The target is a C-terminal of Roc (COR) domain-containing protein from Amphimedon queenslandica.

Target sequence: MRDKSDSAHGIVSIESCYDIGTTLGMSKKDVKTSLIHFDSLTLCLYYQKVLPNVIFTNPQYLLDILSGLVRTSFVSDLELILPKGVSLSPNTQQMLQRDGVFEESIFDDLGLPFVKSLFTPRDFLLLLQYLFVVSPIKGSDSTIQRFFMPIVLPPERMSEEEKKVFTGKCDPLVITFNSKLVLQGLFL

Starting minibinder sequence: GKRTVEINYKRTAPDKDLAITVAEYYIKLIVRLQGDVVEHIRVTVPFTDSNGDDNTLIADADIDDDGKITSLVVTVTNNDDGTTETTVLPIDN

A model of the two together, with the target as the first chain:
């Protein structure tokens, strides 16, 4: 039962990595150095600065979660892309698709495959902020934190200078919705 | 070789808080990507206020030679009555 939950999802704790390292005669520093090296080769994902305790042994796991959020922002008929029996309220859908705005509670409704013992929606939001994919909305009188995700907005809504920033020669990775932008973080 | 960057956000934000958030996001993004070659950034964001009036938010950021923001000023104009309000925003380089 336990083998199906964690290893089948492609995500493990740093403690599990230390336990394996001990059987191989590796110190915790040796294990971290190896994880950093494997991350540089995209063999795993290790965001040690923002998520020091989580290793994505299969990067597809993180991509599937991100893809689920992003696709929800583009597709008008959510029954085609959401799991059966999962829906968003019209107001939630409108805020996301029109303005790129959502609350953490959206993840209660999306049915995304979080391994919540290791990687929660809150952890995901910390990662997305670190990767400059979302921004927290400040100055609200509400106690509910909202987030702005500009990449869900269609490109035709960008000014020419916004397009230059996203497609300019200084950092083409900012525009990519795929693994490089999300997985490598930012070389900015 | 410093330059000025102007961004015009093409959608109307549903409130002032999002308009500020949009402006701060693009300013920080430009600084992160090109801060060493930019001396000034202006972001224009239309928004609808709580009375339903159309407003224009203009955020102006000055960037020093080290690529750090030294000034961040927001000017909001109510397009229906012409009133204008200017606010200095905190900077977290």
């Amino acid at each position: 039962m336990r083998d199906k939950s964690d290893s089948a999802h492609g995500i493990v704790s740093i403690e599990s990595c230390y336990d394996i390292g001990t059987t191989l005669g590796m110190s915790k520093k040796d294990v971290k150095t190896s994880l950093i090296h494997f991350d540089s080769l995209t063999l795993c994902l290790y965001y040690q600065k923002v998520l020091p305790n989580v290793i994505f042994t299969n990067p597809q796991y993180l991509l599937d979660i991100l893809s689920g959020l992003v696709r929800t922002s583009f597709v008008s008929d959510l029954e085609l892309i959401l799991p059966k029996g999962v829906s968003l309220s019209p107001n939630t859908q409108q805020m996301l698709q029109r303005d790129g705005v959502f609350e953490e509670s959206i993840f209660d409704d999306l049915g995304l495959p979080f391994v919540k013992s290791l990687f929660t929606p809150r952890d995901f939001l910390l990662l997305l902020q670190y990767l400059f994919v979302v921004s927290p909305i400040k100055g609200s009188d509400s106690t509910i934190q909202r987030f702005f995700m500009p990449i869900v907005l269609p490109p035709e809504r960008m000014s020419e200078e916004e397009k230059k920033v996203f497609t300019g020669k200084c950092d083409p990775l900012v525009i990519t919705f795929n693994s490089k932008l999300v997985l490598q973080g930012l070389f900015l | 070789g410093k330059r000025t960057v102007e961004i015009n956000y093409k959608r109307t934000a549903p409130d002032k808080d999002l308009a500020i958030t949009v402006a701060e996001y693009y300013i920080k993004l430009i600084v992160r990507l090109q801060g060493d070659v930019v001396e000034h950034i202006r972001v224009t964001v239309p928004f609808t206020d709580s009375n339903g009036d159309d407003n224009t938010l203009i955020a102006d950021a000055d960037i020093d030679d080290d690529g750090k923001i030294t000034s961040l000023v927001v000017t909001v104009t109510n397009n229906d009555d012409g009133t204008t309000e200017t606010t200095v925003l905190p900077i977290d380089n």

All structures and binding effects described here were computed, not measured.

## Variant 1: E24G

With E24G, predicted affinity was far lower, and the starting design remained the parent sequence. Glu24, in the binder's first helix, had only grazed target Lys138, yet the variant could not be placed on the target with confidence. So slight a contact hardly explains the loss; glycine's flexibility may have weakened the helix.

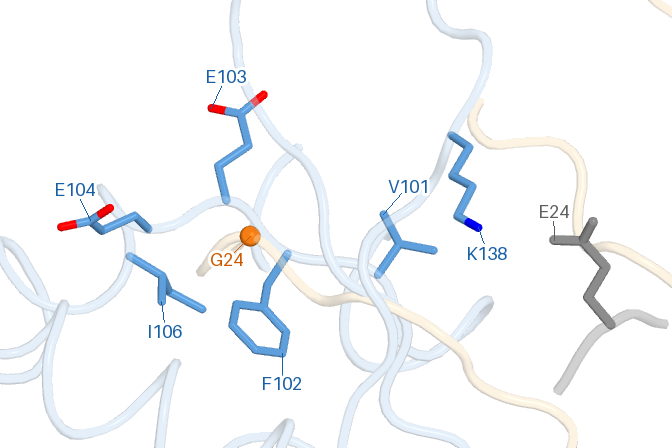
E24G laid onto the earlier pose near target Lys138, with the old side chain gray, the new one orange and target residues blue. Here and below, any dashes link polar atoms that lie close in one sampled model; the discussion ignores those that don't recur across predictions.

## Variant 2: T21M

T21M was predicted to destabilize the complex severely and was dropped. Binder Thr21, on the same helix, had packed against target Ile137 and Phe148, whereas methionine left no reliable model of the complex. That hydrophobic patch probably has room for a compact side chain but not a long one.

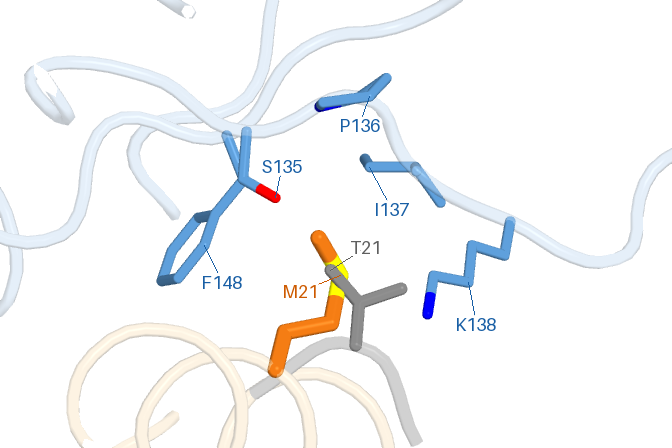
T21M beside target Ile137 and Phe148.

## Variant 3: I41V

I41V gave higher predicted affinity and became the parent sequence. Neither isoleucine nor valine at this position in the binder's second strand made steady contact with the target. The pose shifted, however: binder Asp17 lost its hydrogen bond to the backbone of target Ser140, and binder Lys28 was no longer near the like charge of target Lys138. Relief of that repulsion may have helped, though the effect would have been indirect.

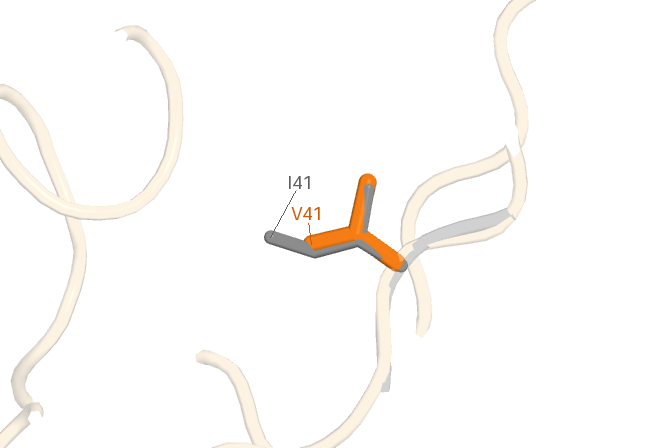
I41V, with the old binder laid onto the new pose and no target residue close enough to draw.

## Variant 4: L33D

L33D was predicted to stabilize the complex greatly and was carried forward. Leu33, late in the binder's first helix, had brushed target Leu181, and the aspartate found no steady partner. The binder shifted again, and its Arg32 came away from target Phe132. These contacts do not account for the gain.

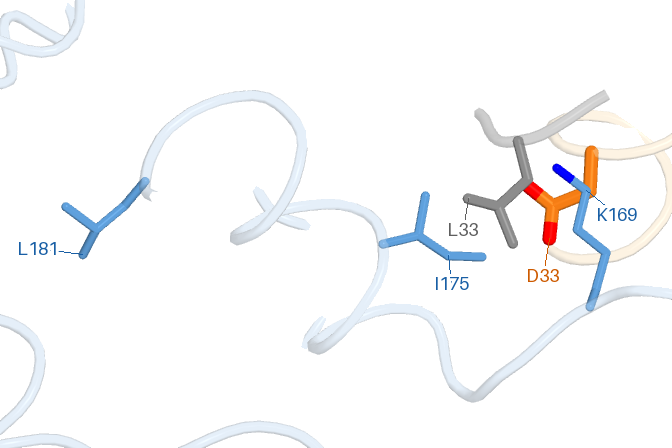
L33D with target Lys169, Ile175 and Leu181.

## Variant 5: D17E

Predicted affinity was essentially unchanged by D17E, so the parent sequence stayed. Asp17, early in the binder's first helix, lay against target Lys138, as did the glutamate despite a shift in pose. The same charge on a longer side chain apparently served equally well.

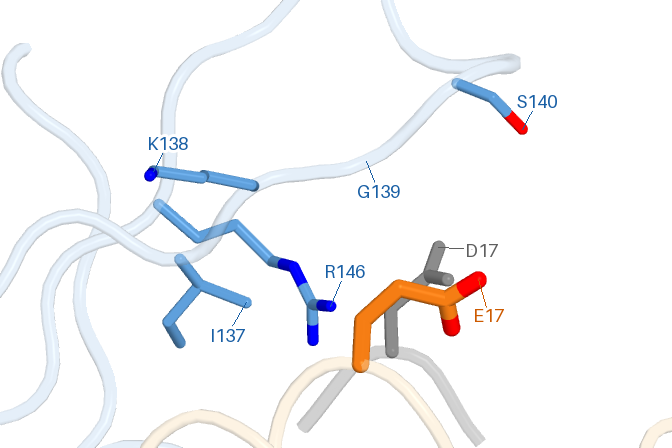
D17E near target Lys138, Gly139 and Ser140.

## Variant 6: D33E

D33E made little difference to the predicted stability of the complex and was not kept. Where binder Asp33 had lacked steady contacts, glutamate just reached target Val174 and Phe177. The pose moved, returning binder Arg32 to target Phe132, but these added contacts brought no evident benefit.

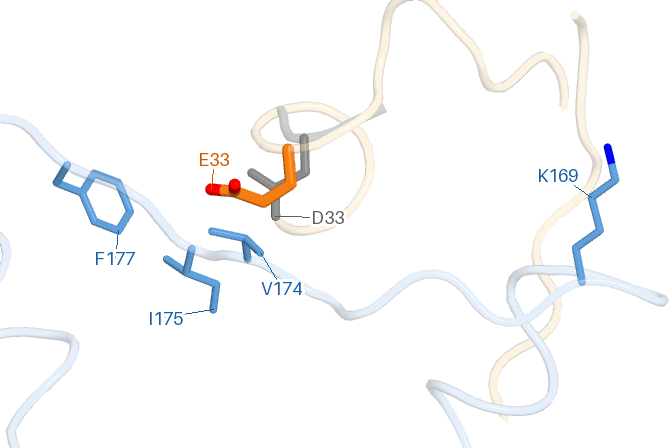
D33E near target Val174 and Phe177.

## Variant 7: K10A

For K10A, predicted affinity stayed about level, and the parent sequence was retained. Lys10, in the binder loop before the first helix, had packed against target Arg157 and Glu162 and formed a salt bridge with the latter. Alanine gave all of this up. Exposed salt bridges often contribute little because water competes for both charges, which may have been the case here.

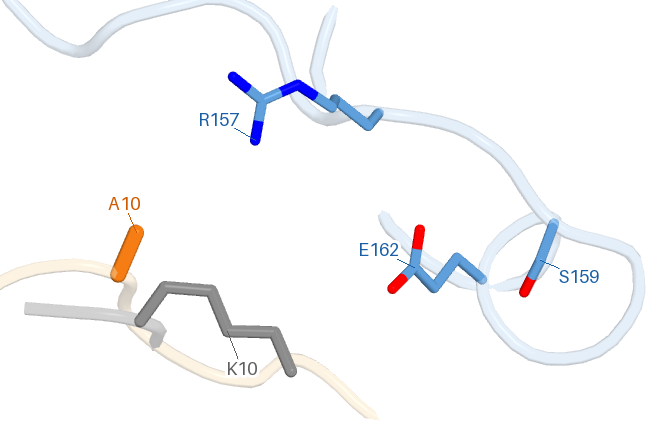
K10A with target Arg157, Ser159 and Glu162.

## Variant 8: N8D and L29G

Together, N8D and L29G were predicted to stabilize the complex, and both entered the parent sequence. Asn8, in the binder's first strand, had packed against target Glu162, which aspartate scarcely touched. Binder Leu29 in the helix had rested on target Phe132, while glycine made only glancing contact with Phe132 and Val165.

The pose shifted so that binder Val5 and Ile7 packed against target Glu161, although binder Arg3 also approached the like-charged target Lys164. Removing the leucine's bulk may have let the strand settle onto the target, but neither edit was tested alone.

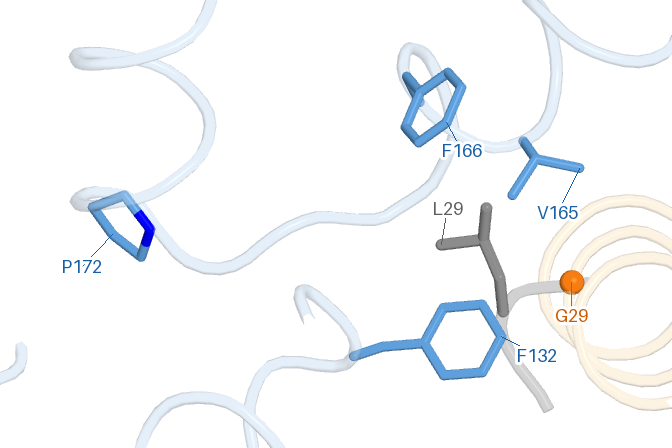
L29G near target Phe132, Val165 and Phe166.

## Variant 9: P14Q

P14Q left predicted affinity much as it was and was set aside. Pro14, in the binder loop, had packed against target Asp99, and glutamine made only marginal contact there. Neither that packing nor proline's rigidity seemed essential.

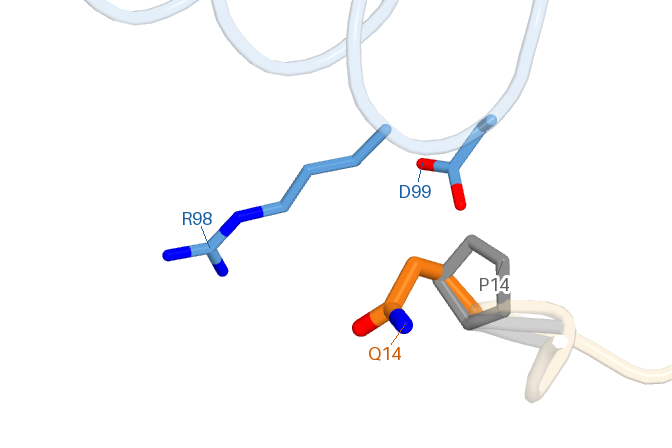
P14Q beside target Arg98 and Asp99.

## Variant 10: L18F and R32K

Predicted affinity was much lower with L18F and R32K, and neither helix edit was kept. Binder Leu18 had nestled against target Val101, Ile137 and Phe148; phenylalanine retained these partners and also reached Asp99. Binder Lys32 packed on target Phe132 just as arginine had.

Elsewhere, binder Thr21 lost contact with target Phe148, and binder Arg11 lost its hydrogen bond to the backbone of target Pro154. The larger ring plausibly crowded the hydrophobic patch and disturbed its neighbors, though a contribution from R32K cannot be excluded.

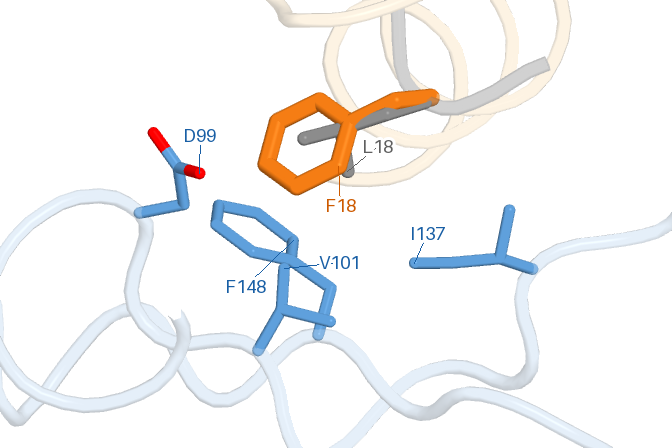
L18F among target Asp99, Val101, Ile137 and Phe148.

## Variant 11: R11D and D17S

The combination of R11D and D17S was roughly neutral for predicted affinity, leaving the parent sequence in place. In the binder loop, Arg11 had packed against target Leu153 and Arg157 and hydrogen-bonded to the backbone of Pro154, at the price of sitting near Arg157's positive charge. Aspartate traded these contacts for a salt bridge with Arg157. Binder Ser17 hydrogen-bonded to the backbone of target Lys138, where Asp17 had simply packed.

Binder Arg32 also gained packing and a hydrogen bond to the backbone of target Lys169, while binder Tyr26 lost its hydrogen bond to target Glu162. Gains and losses may have canceled.

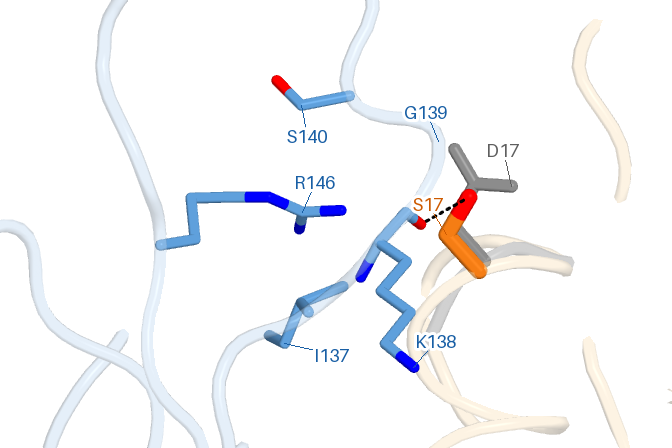
D17S near target Ile137, Lys138 and Gly139.

## Variant 12: I7N and D15H

I7N with D15H was predicted to destabilize the complex, and the pair was discarded. Ile7, on the binder's first strand, had packed against target Glu161 and Glu162, and Asp15, in the binder loop, had formed a salt bridge with target Arg146. Neither replacement held a steady contact.

As the pose shifted, binder Val5 also left target Glu161. New packing between binder Lys10 and target Glu156, and fewer like-charge encounters, evidently did not compensate. Losing the strand packing, the salt bridge or both could explain the result.

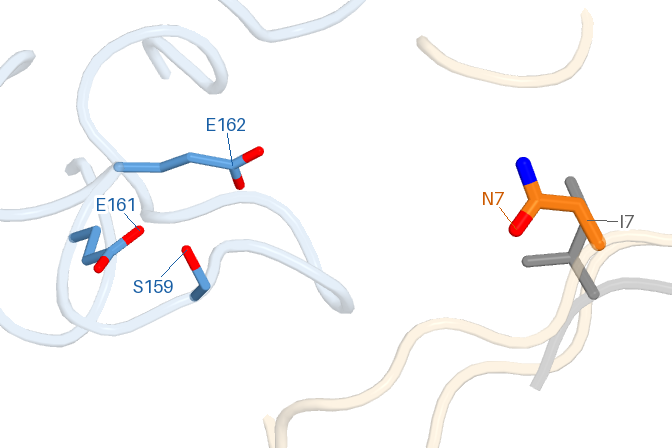
I7N near target Ser159, Glu161 and Glu162.

## Variant 13: T21Y and K28L

T21Y and K28L together sharply lowered predicted affinity and were not adopted. On the binder helix, Thr21 had packed against target Ile137 and Phe148, and Lys28 against target Phe132. The variant had no trustworthy pose. As with T21M, a larger side chain at position 21 probably did not fit, although K28L may have added to the loss.

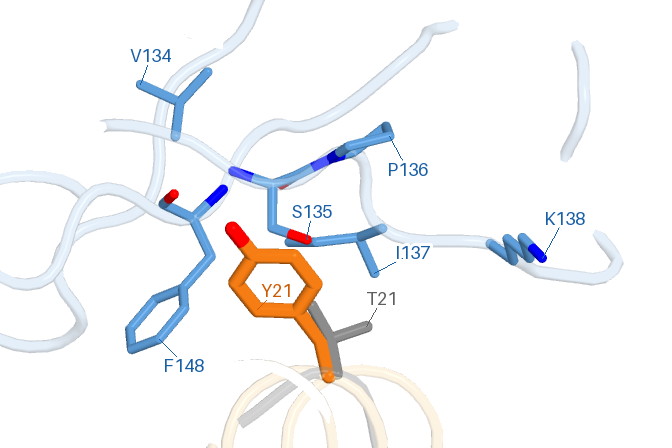
T21Y laid onto the earlier pose near target Ile137 and Phe148.

## Variant 14: R11F and D33L

With R11F and D33L, the complex was predicted to be about as stable as before, so the parent sequence stood. Binder Phe11 lay against target Leu153, Pro154, Arg157 and Met158, shedding both arginine's hydrogen bond and its charge repulsion. Binder Asp33 had by now come to rest on target Gly168; leucine packed against Lys164 and Val165 instead. Binder Arg3 moved away from target Lys164, and binder Tyr26 lost its hydrogen bond to target Glu162.

Restoring leucine did not visibly undo the earlier gain from L33D. Either R11F compensated, or aspartate mattered less in the pose reached by then.

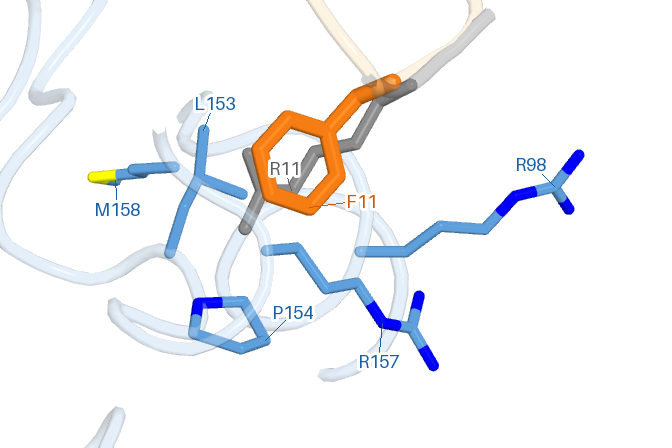
R11F with target Leu153, Pro154, Arg157 and Met158.

## Variant 15: P14D and D33Y

Predicted affinity was lower for P14D with D33Y, and the parent sequence was kept. Binder Asp14 put a negative charge next to target Asp99, where proline had packed. Binder Tyr33 exchanged the contact with target Gly168 for packing against Val165, Phe166, Lys169 and Cys170.

Binder Tyr9 gained contact with target Leu153, and binder Lys10 with Met158 and Ser159, but binder Val5 and Ile7 lost their packing on target Glu161 and Glu162, respectively. Since glutamine had been tolerated at position 14, charge repulsion is a reasonable suspect, though the bulky tyrosine may also have displaced the strand.

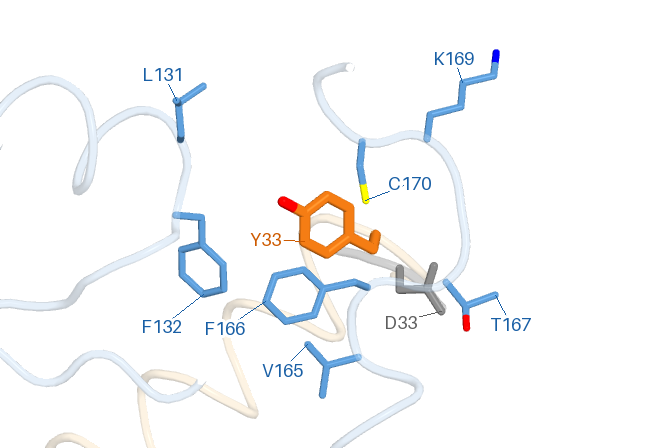
D33Y among target Val165, Phe166, Lys169 and Cys170.

## What the target wants from a binder

The best design was variant 8, carrying I41V, L33D, N8D and L29G, with a confidently modeled interface and far higher predicted affinity than the start.

Final sequence: GKRTVEIDYKRTAPDKDLAITVAEYYIKGIVRDQGDVVEHVRVTVPFTDSNGDDNTLIADADIDDDGKITSLVVTVTNNDDGTTETTVLPIDN

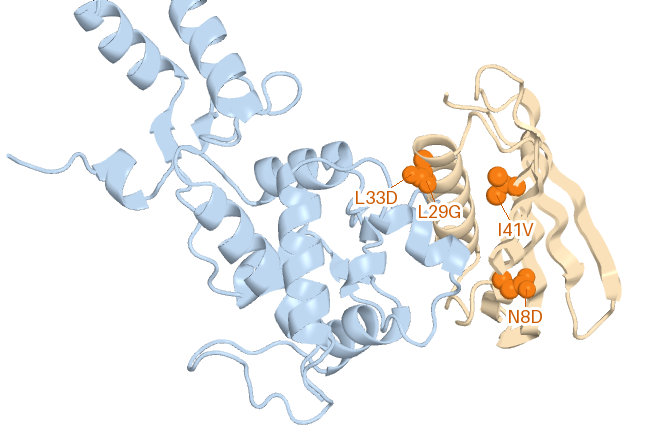
The whole final complex, with the target pale blue, the binder pale orange and side chains that differ from the start as orange spheres.

The predictions favor a binder helix laid across the target's hydrophobic surface. Modestly sized binder Leu18, Thr21 and Val22 covered the patch formed by target Val101, Ile137 and Phe148. The ring of binder Tyr25 packed against target Phe132, Phe148, Pro150, Val165 and Phe166, and binder Tyr26 hydrogen-bonded to target Glu162, although Val22 and these tyrosines were never edited.

Around this core, the predictions favor keeping nonpolar binder Val5 and Ile7 against the target's Glu161–Glu162 stretch, and acidic binder Asp15 opposite target Arg146. Binder positions 10, 11 and 17 appeared permissive. The retained edits seemed to work mainly by adjusting the pose, and added contacts alone were a poor guide to predicted affinity.

The predictions argue against a large side chain at binder position 21 and glycine at 24. More tentatively, because these edits came in pairs, they also disfavor an aromatic ring at 18 and a negative charge at 14, facing target Asp99.